# A minibinder against a bacterial DNA/RNA non-specific endonuclease

An arginine on one strand of this bacterial endonuclease meets the starting minibinder in several ways: its backbone hydrogen-bonds to a binder loop, while its side chain pairs with a glutamate and lies against a phenylalanine. The rest of the site includes a lysine-rich helix and a basic loop.

Target sequence: MSDSAFDKTGKLKPNVKYKTGEFGYHGETDELGRLSRSHTDDLKISTKDRLPHKAKTPGKLKGDHAGHIFGDRFGGSADLDNIVSQLSSVNLSKFKKIENQWAKALKEVPPKSVKVDVKVNYKGNDVRPSSFEVLWKINGEPKRLKISNIK

Starting binder, 91 residues: LSNFSYDELYDLLDPVEELYLTEEEYNDPEYRREYKERMIRDIQNGDEEAQDELAEAFGFSSFEEFEAYMESDKDILTEEQFIELYGEFAQ

Predicted starting complex, target first:
């Protein structure tokens, strides 16, 4: 185990930058120890068997999904350094749609390059995300999506 | 029939598991794997109940609407459109 994003109690450390998942994607925490950004310049497709992930996430409400920032098919961590509470509404479909587009780009022949930067926003001292701002580039062409996480 | 691939459905089924499985079933990794495999087969083969369960988990009234949304570029913005809607973008 490298230096963990987690403290002795299993919570994310405040104000750290870390690498996570199969391919060492970058994560960051804010001053309250909340996952605030996940990014990579080189998104990849995992060839490993799929694994179940944690079901409990900070601030999870009824109807939430414990969702990956970088999905399992990209080798994203199954732990709280990559999993947050996401609303299971139409807004979650926005996240899944762009993930599908990334995977399709990576599976082309020849594969396209995919860069991804996800900013996780919070209101005040809440530990549940209020929105996600996603920037990605497929072969250098930038696209954006903002995903509300408010009921 | 569905246009979703196995890998796409595997990821889409995470919230379906959370919605429909009991706590015991959800905490059983073998049960979850078997559940996903069955649901993937059923959705790809056009089983209406399985397809409707997937659409419902994402808040759509029908699988046809869900599939159309997932295949579209709706809501995806260019850099210029994003800046115009949400303000200036840091370089």
């Amino acid at each position: 185990m490298s230096d963990s994003a987690f403290d002795k109690t299993g919570k994310l450390k405040p104000n750290v930058k870390y690498k996570t998942g199969e391919f060492g994607y970058h994560g960051e925490t804010d001053e309250l120890g909340r996952l605030s950004r996940s990014h990579t310049d080189d998104l990849k497709i995992s060839t490993k068997d799929r694994l179940p992930h944690k079901a409990k996430t900070p601030g999870k409400l009824k109807g939430d999904h414990a969702g990956h920032i970088f999905g399992d098919r990209f080798g994203g961590s199954a732990d709280l350094d990559n999993i947050v509470s996401q609303l299971s509404s139409v807004n979650l479909s926005k996240f899944k749609k762009i993930e599908n587009q990334w995977a399709k780009a990576l599976k082309e022949v020849p594969p396209k390059s995919v860069k991804v930067d996800v900013k996780v926003n919070y209101k005040g001292n809440d530990v549940r995300p209020s929105s996600f701002e996603v920037l990605w580039k497929i072969n250098g062409e930038p696209k954006r999506l903002k995903i509300s996480n408010i009921k | 029939l569905s246009n979703f691939s196995y890998d796409e459905l595997y990821d889409l089924l995470d919230p379906v598991e959370e919605l429909y499985l009991t706590e015991e079933e959800y905490n059983d990794p073998e049960y979850r794997r078997e559940y996903k495999e069955r649901m993937i087969r059923d959705i790809q083969n056009g089983d209406e109940e399985a397809q409707d369960e997937l659409a419902e988990a994402f808040g759509f009234s029908s699988f046809e609407e869900f599939e159309a949304y997932m295949e579209s570029d709706k809501d995806i913005l260019t850099e210029e459109q994003f800046i115009e809607l949400y303000g200036e973008f840091a370089q």

All structures and outcomes here are computed, with each effect inferred by comparing predicted interfaces, and nothing is measured. Changes are always to the binder, and each candidate is built on the incumbent, the best design so far.

## F58→Y

For the F58→Y variant, predicted affinity stays level with the starting design. Both rings lie against target L92, S93 and K96, and the backbone hydrogen bond to target V90 persists. The hydroxyl finds no partner, and the change is not kept.

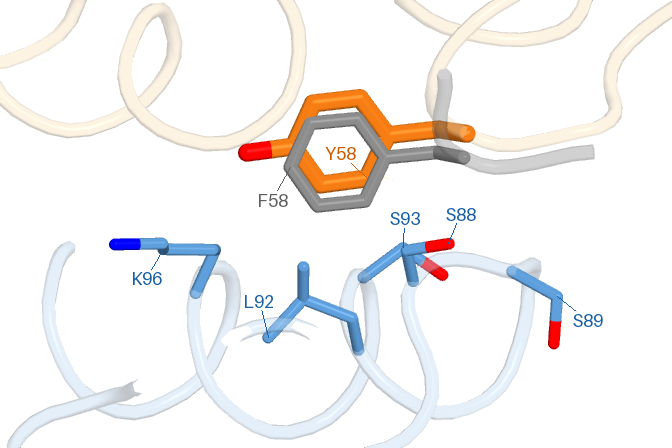
F58→Y beside target V90's neighbors S89, L92 and S93, with the old side chain gray, the new one orange and target residues blue. These views use one predicted model apiece and draw its polar contacts as dashes; the discussion ignores those that don't recur across predictions.

## D11→V + E18→M + D73→N

With these changes in place, modelled binding is far weaker than for the incumbent. The candidate cannot be placed reliably, so only the old contacts guide us. Binder D11 forms salt bridges with target R50 and R73, E18 pairs with target K60, and D73 hydrogen-bonds to target Q101. Removing three carboxylates facing a basic surface is a plausible cause, though their shares cannot be separated.

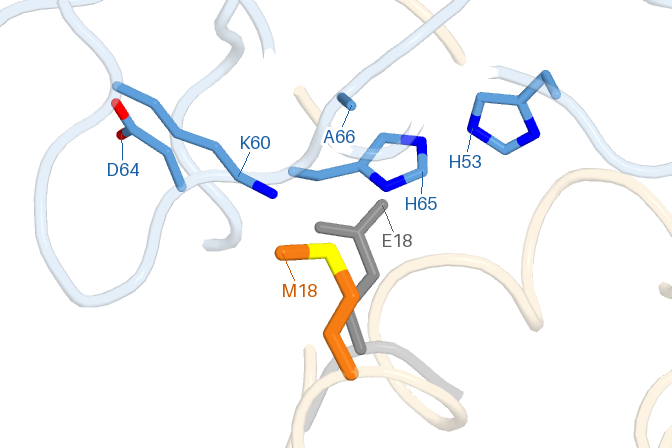
E18→M, laid onto the earlier design's pose, near target K60, H65 and A66.

## E18→D + F82→L + Y86→F

In predicted binding, this candidate is impaired. The shorter D18 keeps its hold on target H65 but loses K60 and the A66 backbone. L82 still touches target R144 and adds P142, while F86 gives up the tyrosine's contact with target K146. Binder E79 also trades its R144 salt bridge for a backbone bond to target P142. The lost ion pairs may matter, but no change is isolated.

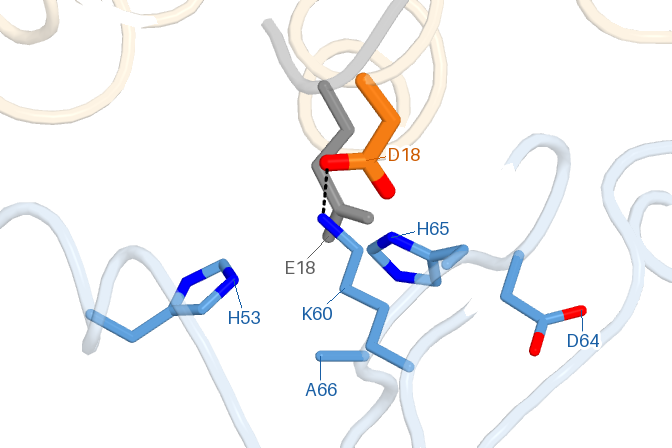
E18→D near target K60, H65 and A66.

## E79→Y

The modelled grip of the E79→Y variant loosens sharply. Tyrosine still rests against target R144, but it cannot replace the glutamate's salt bridge. Since this is the only change, I infer that the position needs negative charge more than bulk.

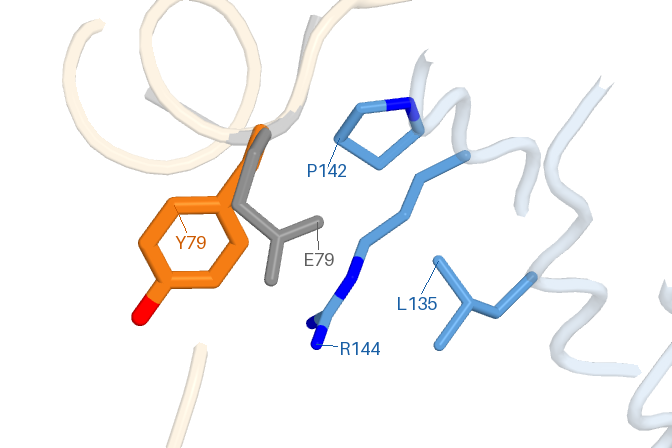
E79→Y with target L135, P142 and R144.

## L12→K

For the binder carrying L12→K, predicted association is strongly disfavored relative to the incumbent. Lysine keeps the leucine's contact with target K96 and even adds a hydrogen bond to target N100. The likely trouble is a positive charge set beside K96, where leucine offers a nonpolar surface to that lysine's aliphatic stem.

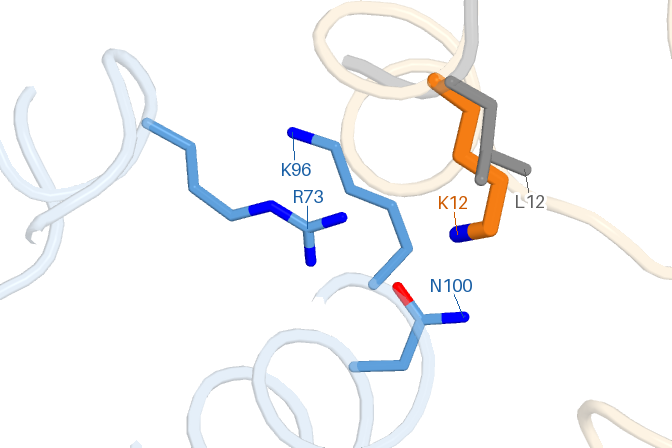
L12→K with target R73, K96 and N100.

## F82→W

Compared with the incumbent, the binder carrying F82→W shows a gain in predicted affinity. Phenylalanine touches only target R144, whereas the indole also spreads over E133, L145 and K146. A broad, flat ring probably suits the long side chains on these strands. Elsewhere, binder S72 gains a side-chain hydrogen bond to target K97. This candidate becomes the incumbent.

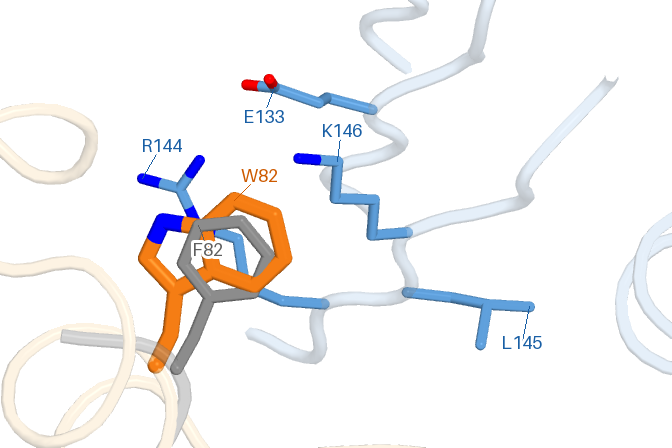
F82→W with target E133, R144, L145 and K146.

## P15→L

For the P15→L variant, computed affinity holds level. Leucine keeps the proline's contact with target L92 and exchanges H65 for S88, which looks like an even trade. Proline stays.

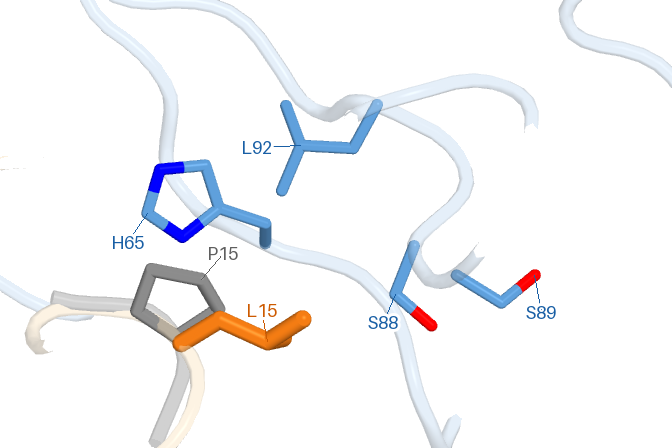
P15→L with target H65, S88 and L92.

## F58→Y on the W82 background

With F58→Y in place, predicted binding is about the same as for the incumbent. The ring again covers target L92, S93 and K96, and its hydroxyl adds no bond. Binder S72 loses its new hydrogen bond at no evident cost, suggesting that bond is dispensable. The change is not kept.

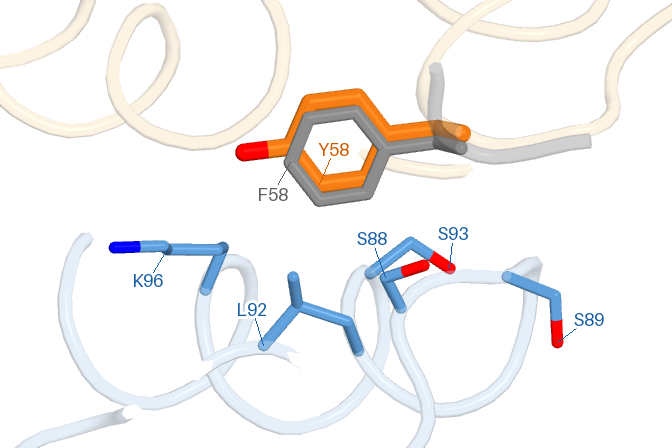
F58→Y with target L92, S93 and K96.

## Y10→F

Modelled binding of the Y10→F variant is essentially unchanged. Either ring lies against target R50, so the hydroxyl seems to contribute little here. Tyrosine stays.

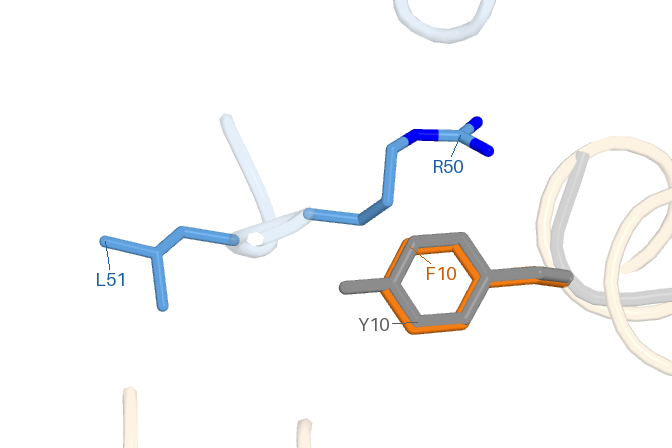
Y10→F with target R50 and L51.

## P15→L + D52→A + L77→H

The predicted grip of this candidate neither tightens nor loosens. L15 adds target S88 to the proline's H65 and L92, and binder position 52 has no lasting contact as either residue. H77 loses the leucine's side-chain contact with target R144 but preserves the backbone hydrogen bond, which may explain the tolerance. None of these is carried forward.

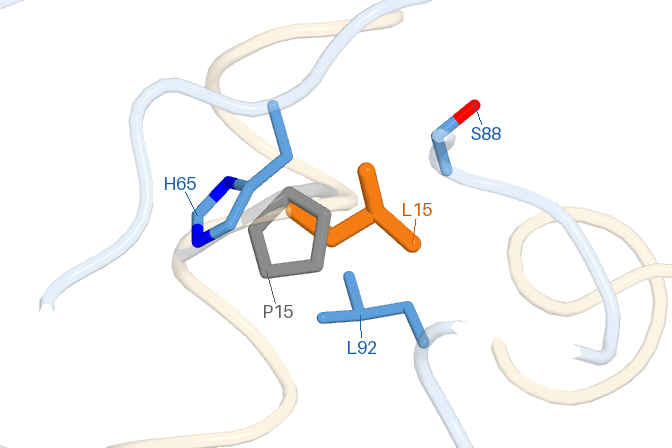
P15→L with target H65, S88 and L92.

## S72→W

For the binder carrying S72→W, computed association is heavily disfavored, and no dependable placement emerges. In the incumbent, this loop serine bonds to target K97 through both backbone and side chain. Because the side-chain bond appears dispensable, I suspect the indole crowds or reshapes the loop, though no structure confirms it.

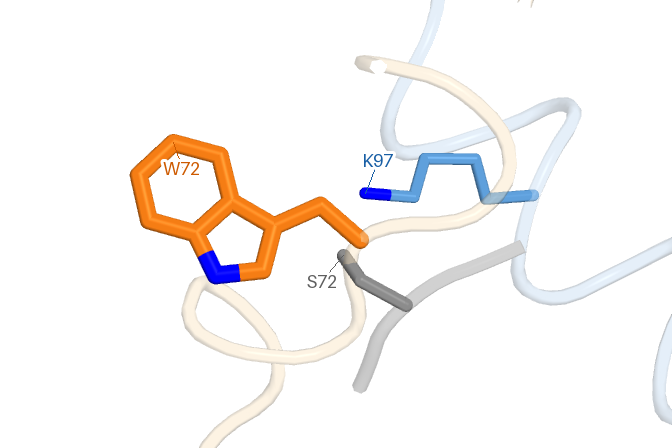
S72→W beside target K97.

## L12→T + R32→Y + W82→E

Against the incumbent, this candidate shows a large loss of predicted affinity. T12 only grazes target K96 and N100, while Y32 touches target P52 as the arginine does. E82 abandons the indole's broad footing and forms a salt bridge with target R144, as binder E79 loses its own. The ion pair thus merely moves while nonpolar contact shrinks, a plausible explanation that singles out no one change.

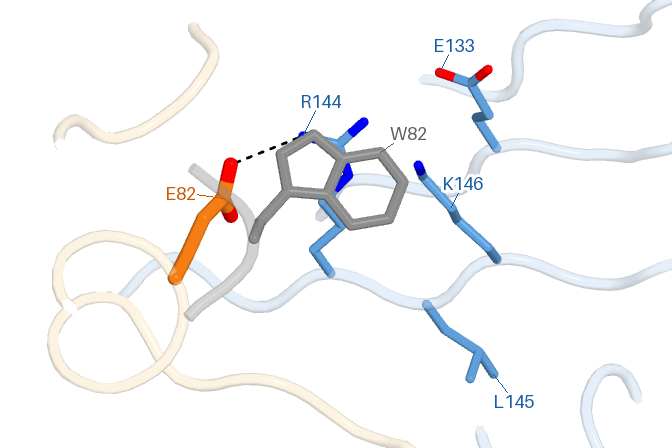
W82→E with target E133, R144, L145 and K146.

## E71→Q

For the E71→Q variant, predicted affinity stays where it is. Both side chains only brush target K104, so this carboxylate has no salt bridge to lose. The incumbent stands.

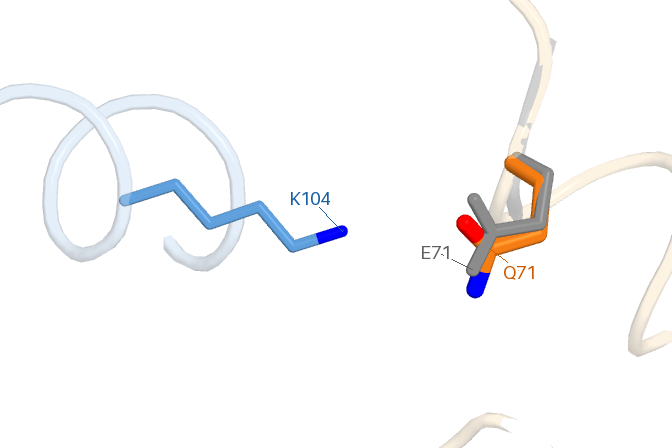
E71→Q near target K104.

## F58→Y + F60→Y + F89→K

With these changes in place, modelled binding is stronger than for the incumbent. Y58 repeats the phenylalanine's contacts. Y60 stays against target V90 and now also touches and hydrogen-bonds to target S93. K89 makes no persistent contact, where phenylalanine skims target R144. Elsewhere, binder R33 gains a bond to the backbone of target R50.

Since F58→Y alone is neutral, the Y60 hydroxyl is an attractive explanation, but neither it nor K89 is tested separately. All three changes enter the new incumbent.

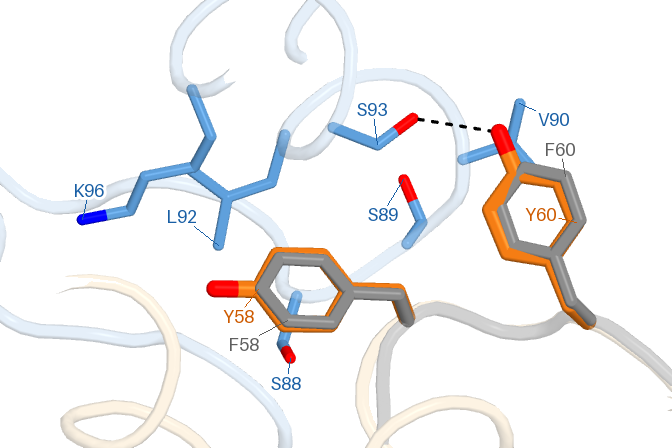
F58→Y and F60→Y with target V90, L92, S93 and K96.

## L12→M

Predicted binding of the L12→M variant is unchanged. Methionine lies against target K96 just as leucine does, consistent with a need for a sizeable, uncharged, nonpolar side chain. Leucine stays.

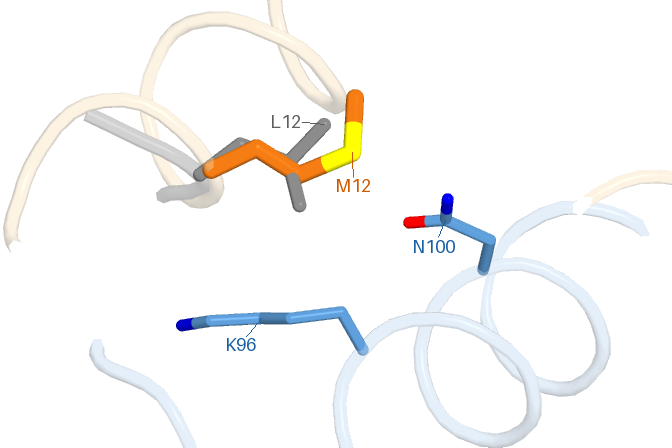
L12→M with target K96 and N100.

## What this target wants

The best design carries F58→Y + F60→Y + F82→W + F89→K. Its interface is confidently modelled, and it is predicted to bind better than the start.

Final binder: LSNFSYDELYDLLDPVEELYLTEEEYNDPEYRREYKERMIRDIQNGDEEAQDELAEAYGYSSFEEFEAYMESDKDILTEEQWIELYGEKAQ

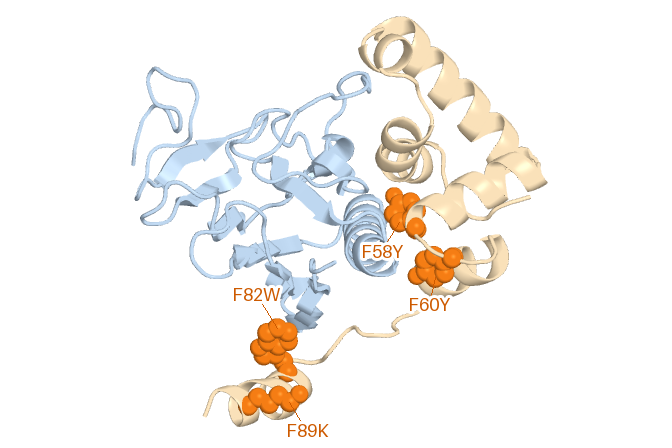
The whole final complex, with the target pale blue, the binder pale orange and side chains that differ from the start as orange spheres.

The predictions favor carboxylates that reach the target's basic residues. The clearest case is binder E79 with target R144. Binder D11, facing target R50 and R73, and E18, facing target K60, also look worth keeping, although they are only changed in combinations. Binder D7 and E8 form further salt bridges but go untested.

Among these ion pairs, the models favor nonpolar cover: tryptophan at binder position 82 across the target strands, leucine or methionine at 12 against target K96, and phenylalanine or tyrosine at 58. Tyrosine at 60 may help by bonding to target S93. Binder positions 10, 15, 71 and 77 tolerate the substitutions tried.

The predictions argue against lysine at binder position 12, a bulky ring at 72, and giving up the charge at 79.